Editing a minibinder against a TusA family sulfurtransferase

The starting design is a 93-residue minibinder that rests two helices against a mostly helical face of its target, a sulfurtransferase TusA family protein from Vampirovibrio.

Starting design: SSSKAVKKKLKKILEDAYEKAKKSGKISDIQAIHFKGLIDFVDKMSDEELVKNPAVSDDALENLAKKLNKAGGNVKAAMDVLIDFFEPILEKQ

Target: MSESSLPKPVKSLDLRQTKCPLNFVQTKLALEKLALGQVLEVWILSEAESALNIPKSIAQEGHTVIQTVNELNGSQKLWIERCK

Predicted starting complex, target first:
Amino acid sequence: MSESSLPKPVKSLDLRQTKCPLNFVQTKLALEKLALGQVLEVWILSEAESALNIPKSIAQEGHTVIQTVNELNGSQKLWIERCK
Amino acid sequence: SSSKAVKKKLKKILEDAYEKAKKSGKISDIQAIHFKGLIDFVDKMSDEELVKNPAVSDDALENLAKKLNKAGGNVKAAMDVLIDFFEPILEKQ
């Protein structure tokens, strides 16, 4: 099985205790501080409305969610690449 | 000016921007949630937390209102202005 060459995140945010819209605001601001092509890791709750809204809102900003992992503890890990 | 006056002025600015965004007919459900959430965030801030922040002054509020007026019905531009205004406030948390 070939190993993926996904870029590794350069920063990680834990937003599982952060409510909308501050979770989106902090994600957007963190991405804008990265260089183009760099990856941000974001932790959110899988069952929260944020699990649908963050990926959608970030895509509307022109960035790409390149990996999503759902953990058994109700957490979701996103890897988001700055594209704009 | 009093801490309650500053909070009331900021809320008014946000509410006016939200009404313009709604009247544009181009606000998405997610954008509406974000707008209303920022208004709720300000409402839940203590008056003392708000006024002790150097990013929140009469001049800063006037500048915010001018930038939001220039954004008009452009919902993304208005949200970008709001996010930039809130950045230093969130960094102090």
């Amino acid at each position: 099985m070939s190993e993926s060459s996904l870029p590794k995140p350069v920063k990680s945010l834990d937003l599982r205790q952060t409510k909308c819209p501050l979770n989106f605001v902090q994600t957007k601001l963190a991405l804008e501080k990265l260089a183009l092509g760099q990856v941000l890791e974001v932790w959110i709750l899988s069952e929260a409305e944020s699990a649908l809204n963050i990926p959608k809102s970030i895509a509307q900003e022109g960035h790409t969610v390149i990996q999503t992992v759902n953990e058994l503890n109700g957490s979701q890990k996103l890897w988001i690449e700055r594209c704009k | 000016s009093s801490s309650k006056a500053v909070k009331k002025k900021l809320k008014k600015i946000l509410e006016d921007a939200y009404e313009k965004a709604k009247k544009s007919g181009k606000i998405s459900d997610i954008q509406a949630i974000h707008f209303k959430g920022l208004i709720d965030f300000v409402d839940k801030m203590s008056d003392e937390e708000l006024v002790k922040n150097p990013a929140v002054s009469d001049d800063a509020l006037e500048n915010l209102a001018k930038k939001l007026n220039k954004a008009g019905g452009n919902v993304k531009a208005a949200m970008d202005v709001l996010i930039d205004f809130f950045e230093p406030i969130l960094e102090k948390q």

On binder helix 2, Ile30 meets target Lys56, His34 lies against Pro21 and Phe24, Leu38 against Pro21, and Phe41 against Leu22. On helix 5, Ile83 covers target Val25, Lys28 and Leu29, while Leu90 meets Leu22 and Val25. Salt bridges join binder Lys76 to target Glu61, Asp80 to Lys28, and both Glu87 and Glu91 to Lys33.

All structures, and each edit's effect on binding, are computed rather than measured. Every mutant is made from, and compared with, the best design so far, called the template.

1. Problem: What does F41H do on binder helix 2? Solution: Predicted affinity stays about level, and the template is kept. Histidine lies against target Leu22 as phenylalanine does, suggesting that either ring can supply this contact.

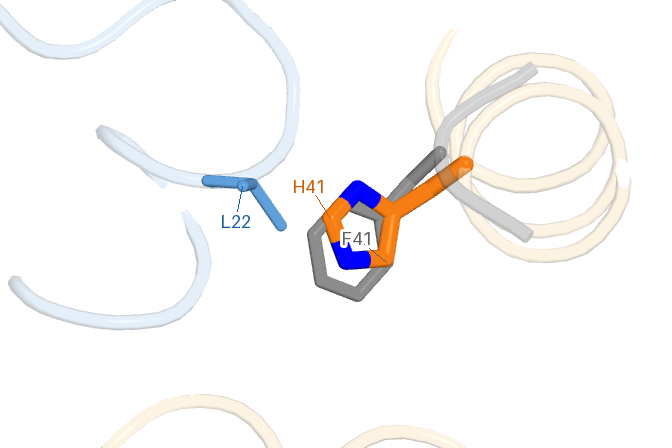
F41H beside target Leu22, with the old side chain gray, the new one orange and the target residue blue. Each close-up shows one of several predicted models, with close polar atoms joined by dashes; some don't hold up in repeat predictions, and the text doesn't count them.

2. Problem: Does V51A, on helix 3, matter? Solution: It leaves predicted affinity essentially unchanged, so Val51 stays. Neither side chain makes lasting contact with the target, which probably explains the indifference.

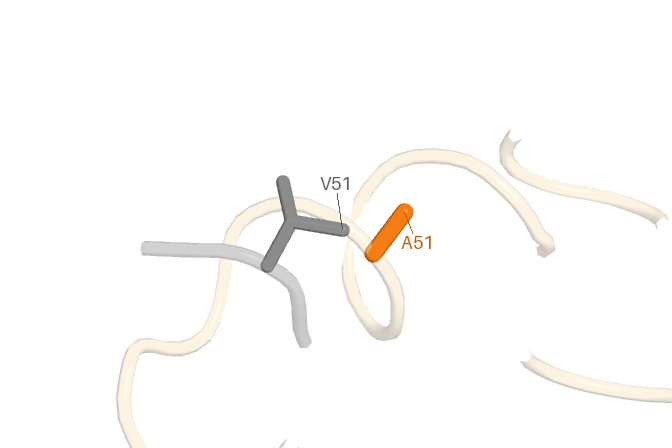
V51A, with no target residue near enough to draw.

3. Problem: What follows when G37A adds a methyl group to helix 2? Solution: Predicted affinity falls. Binder Gly37 only grazes target Pro21, yet the alanine mutant cannot be placed reliably on the target. The helix may pass too close to that loop to leave room for a side chain.

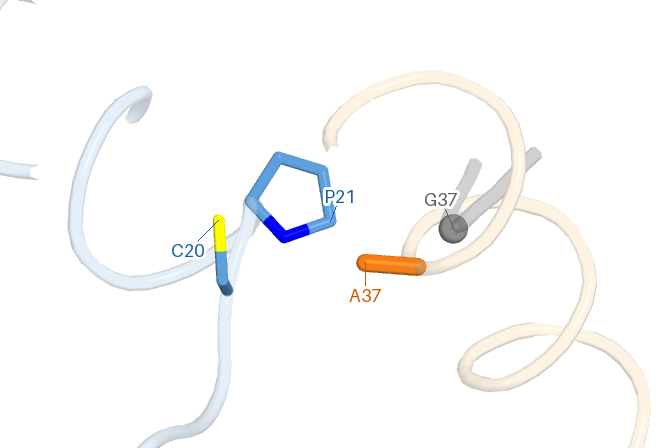
G37A with target Cys20 and Pro21.

4. Problem: How does G37V fare at the same position? Solution: It is expected to hurt. Glycine's light touch on target Pro21 gives way to an uncertain binding arrangement. Valine's branched side chain plausibly crowds the proline, although both are nonpolar.

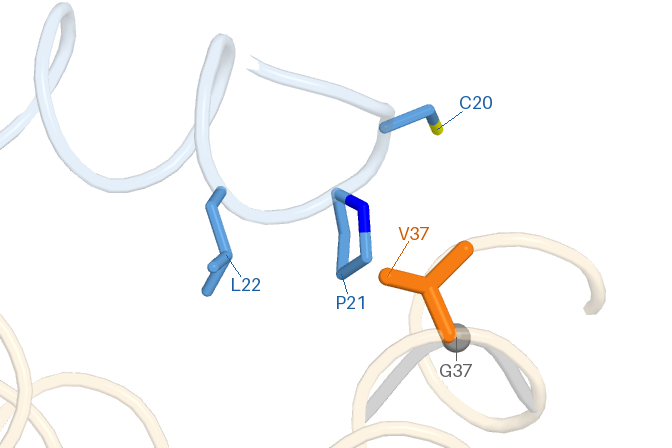
G37V laid onto the earlier design's pose, with target Cys20, Pro21 and Leu22.

5. Problem: What about the long, charged side chain of G37K? Solution: Predicted affinity is lower, and Gly37 stays. Again no dependable complex emerges. Lysine is flexible, but its first side-chain carbon sits where alanine's does, so it may face the same shortage of space beside target Pro21.

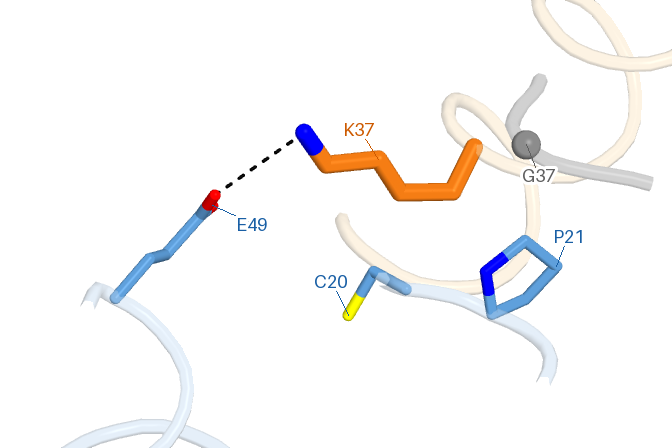
G37K with target Cys20, Pro21 and Glu49.

6. Problem: What comes of shortening a helix 5 side chain with I83A? Solution: Predicted affinity rises, and this mutant becomes the template. Ala83 gives up target Val25 but keeps Lys28 and Leu29. Elsewhere, binder Ser28 gains a hydrogen bond to target Gln60, and Ile30 reaches target Ser57. The smaller residue may let the binder settle differently, outweighing two apparent costs: Lys76 loses its salt bridge to target Glu61, and Asp80 nears the like-charged target Glu32.

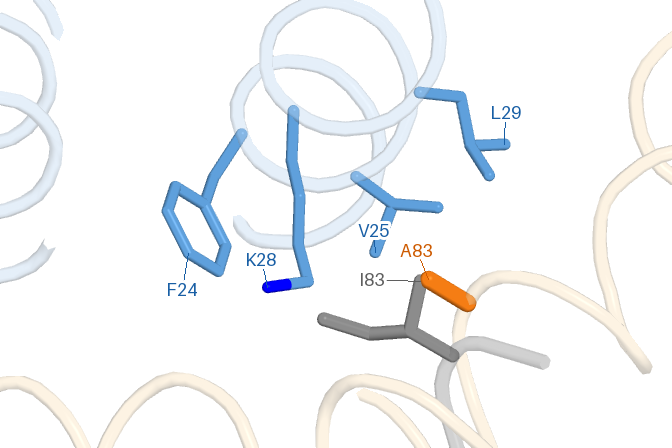
I83A with target Phe24, Val25, Lys28 and Leu29.

7. Problem: How does H34N, on helix 2, compare? Solution: Predicted affinity is far higher, and the edit is carried forward. Asn34 keeps histidine's contacts with target Pro21 and Phe24 and adds a hydrogen bond to Ser57. Its compact amide seems well sized to reach that hydroxyl. Binder Ile30 also gains contact with target Gln60, and the bridge from Lys76 to target Glu61 returns.

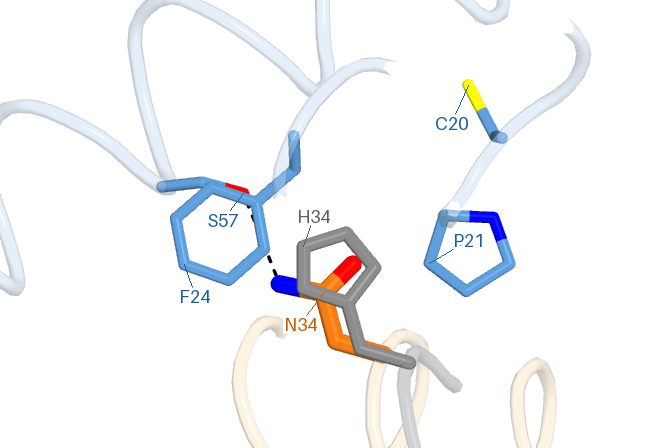
H34N with target Cys20, Pro21, Phe24 and Ser57.

8. Problem: What does L38Y+E87L+L90V do across helices 2 and 5? Solution: Predicted affinity falls steeply. In the template, Leu38 meets target Pro21, Glu87 meets target Leu29 and pairs with Lys33, and Leu90 covers target Leu22, Val25 and Gln26. The mutant has no trustworthy placement. Added bulk, a lost charge or a shorter reach could each be responsible.

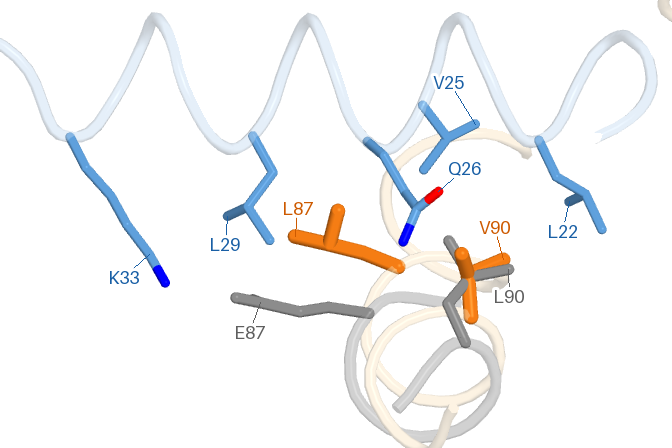
L90V and E87L with target Leu22, Val25, Gln26, Leu29 and Lys33.

9. Problem: What happens when A83D puts an acid on helix 5? Solution: The edit is expected to hurt badly. Ala83 nestles against target Lys28 and Leu29, whereas with aspartate the complex becomes uncertain. Despite the nearby lysine, burying a carboxylate beside leucine is probably too costly.

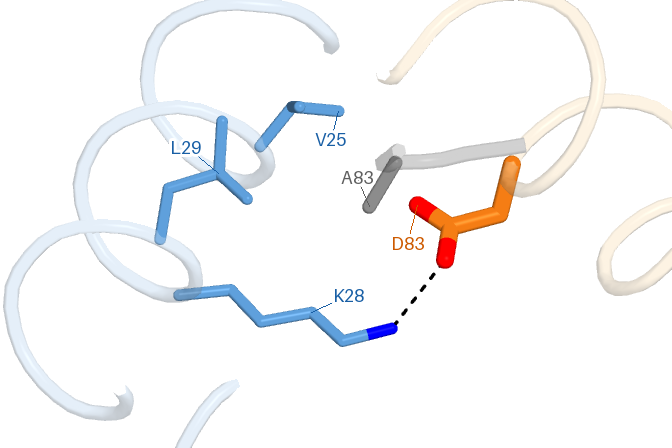
A83D with target Val25, Lys28 and Leu29.

10. Problem: What is the effect of L10F+A32E+A78Q, on helices 1, 2 and 5? Solution: Predicted affinity rises, and all three edits enter the template. None of these positions touches the target consistently, before or after, so the contacts do not explain the gain, and no single edit can be credited.

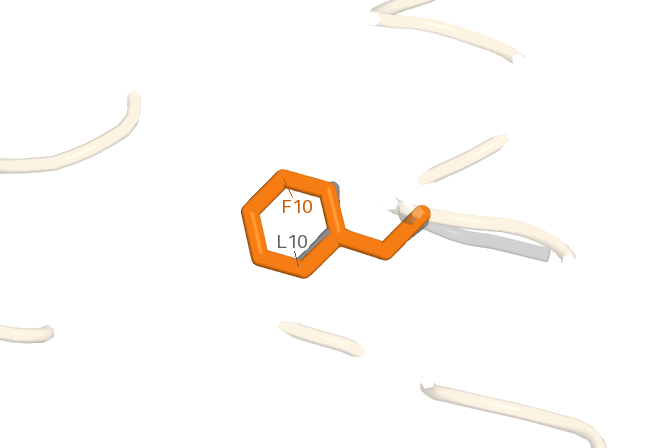
L10F, with no target residue near enough to draw.

11. Problem: How does removing a helix 5 side chain with M79G turn out? Solution: Predicted affinity is much lower. Met79 only brushes target Lys28 and Glu61, and glycine still brushes Lys28. That small difference hardly accounts for the result; glycine may instead destabilize the helix or leave a gap within the binder.

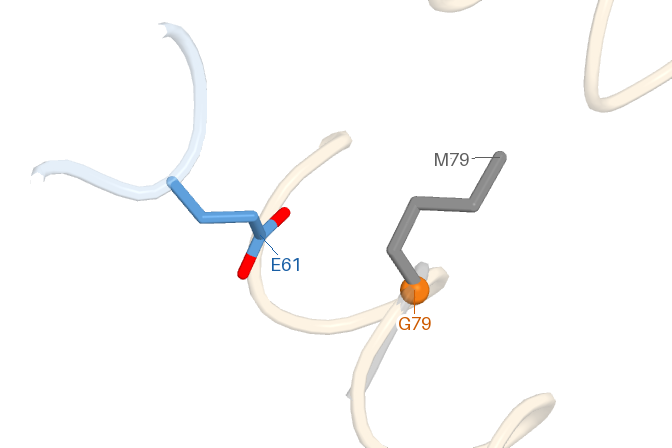
M79G with target Glu61.

12. Problem: What does Q31L, a nonpolar swap on helix 2, bring? Solution: A large fall in predicted affinity follows. Gln31 rests against target Gln60, which leucine scarcely reaches, and binder Lys76 loses its close fit against target Glu61. This polar patch may prefer an amide to a hydrocarbon neighbor.

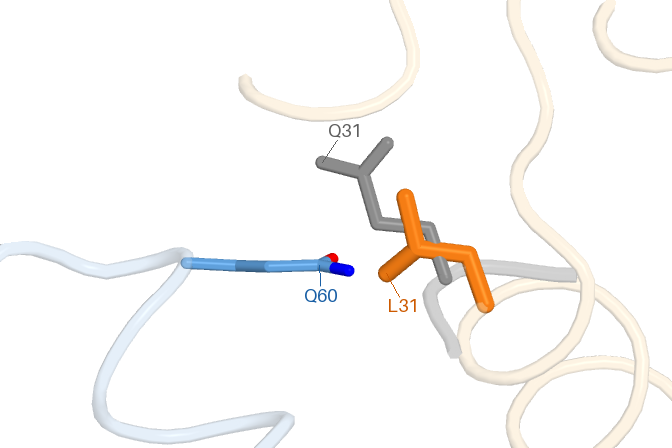
Q31L with target Gln60.

13. Problem: How do the aromatic residues of N34W+F41Y+K76Y fare? Solution: Together they are expected to hurt greatly. Trp34 keeps target Pro21 and Phe24 and adds Val25, but forfeits the hydrogen bond to Ser57. Tyr41 still meets target Leu22, while Tyr76 cannot form the salt bridge to target Glu61. Binder Ile30 loses target Ser57 and Gln60, and Gln31 also loses Gln60. These losses likely outweigh the new nonpolar contact, though the edits' effects cannot be separated.

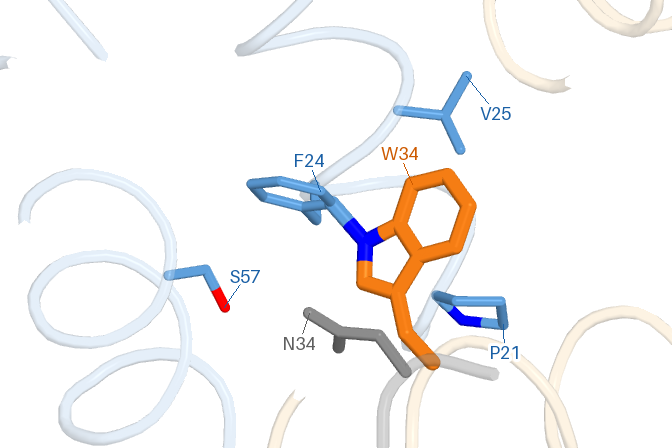
N34W with target Pro21, Phe24, Val25 and Ser57.

14. Problem: Where does I30F+N34Y+D84E lead? Solution: Predicted affinity falls sharply. Phe30 keeps target Asn53 and Ser57 but trades Lys56 and Gln60 for Cys20 and Phe24. Tyr34 adds target Val25 and loses the hydrogen bond to Ser57. Unlike Asp84, Glu84 avoids the like charge of target Glu32, and it skims Leu29. Binder Ser28 and Gln31 both let go of target Gln60, so a weaker hold on that polar patch is a plausible cause.

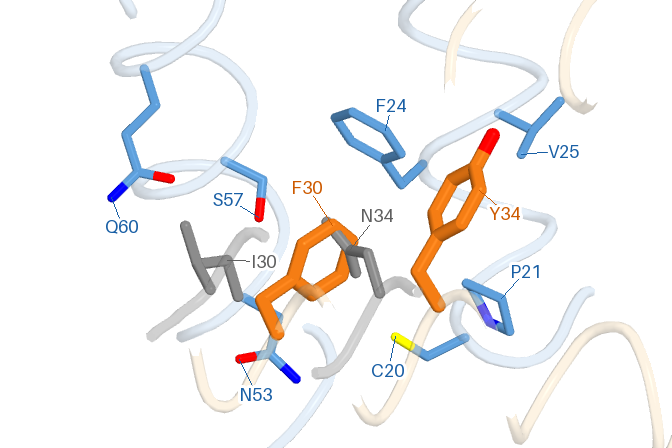
I30F and N34Y with target Cys20, Pro21, Phe24, Val25, Asn53, Ser57 and Gln60.

15. Problem: What results from N34M+D80Y+A83Q? Solution: Predicted affinity is far lower, and the mutant's position on the target is unresolved. Methionine lacks the amide that bonds to target Ser57, tyrosine lacks the charge that pairs with target Lys28, and glutamine adds bulk where alanine meets target Lys28 and Leu29. Any of these could contribute.

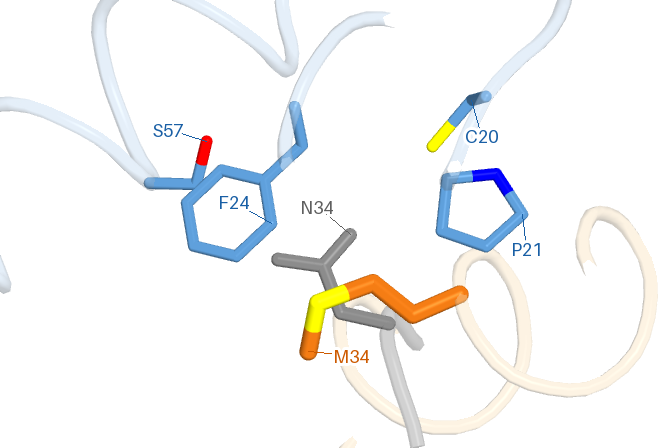
N34M with target Cys20, Pro21, Phe24 and Ser57.

16. Problem: What does G37P do within helix 2? Solution: It is expected to hurt severely, so the template stands. Glycine's slight contact with target Pro21 gives way to no reliable fit. Proline probably crowds this spot as the other replacements may, and it can also disrupt the helix's backbone hydrogen bonds.

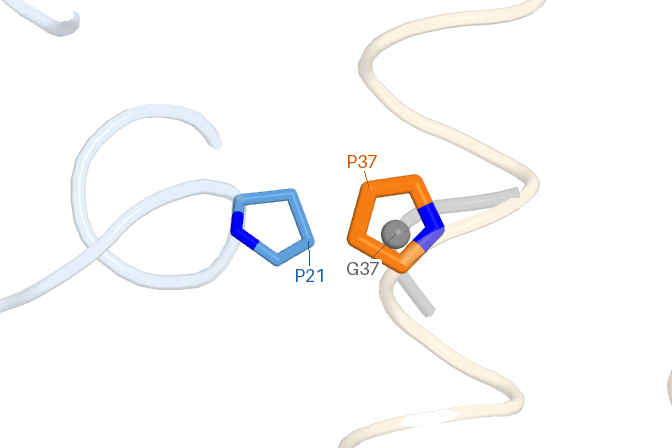
G37P with target Pro21.

The best design overall is mutant 10, which carries L10F+A32E+H34N+A78Q+I83A. Its predicted affinity is far higher than the starting design's, and its interface is modelled with confidence.

Final design: SSSKAVKKKFKKILEDAYEKAKKSGKISDIQEINFKGLIDFVDKMSDEELVKNPAVSDDALENLAKKLNKAGGNVKAQMDVLADFFEPILEKQ

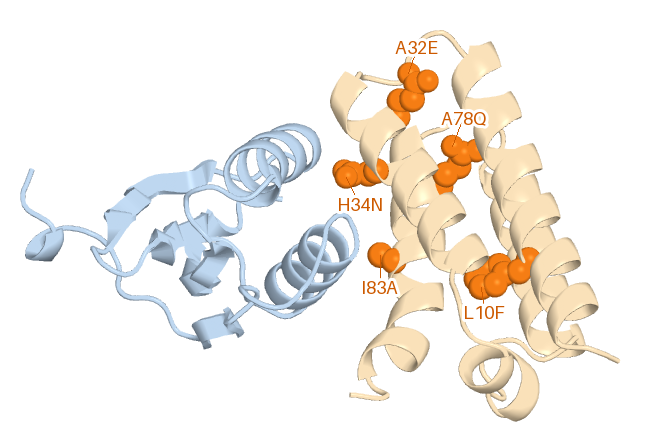
The whole final complex, with the target pale blue, the binder pale orange and side chains that differ from the start as orange spheres.

Against this target, the predictions favor two closely seated helices with compact residues at key points. On binder helix 2, that means Gly37 beside target Pro21, and Asn34 touching target Pro21 and Phe24 while hydrogen bonding to Ser57. Aliphatic Ile30, polar Gln31 and the loop residue Ser28 hold the patch around target Gln60. Nonpolar Leu38 covers target Pro21, and either phenylalanine or histidine serves at position 41 against target Leu22.

On helix 5, the predictions favor small, uncharged Ala83 against target Lys28 and Leu29, and methionine over glycine at 79. The best design also keeps Leu90 against target Leu22, Val25 and Gln26, and salt bridges from Lys76, Asp80 and Glu87 to target Glu61, Lys28 and Lys33, although these four binder positions are edited only in combinations. Away from the interface, binder Phe10, Glu32 and Gln78 are favored as a set.

The predictions argue against replacing Gly37, placing aspartate at 83 or placing leucine at 31. They also disfavor combinations that exchange the binder's hydrogen bonds and salt bridges for aromatic or nonpolar bulk.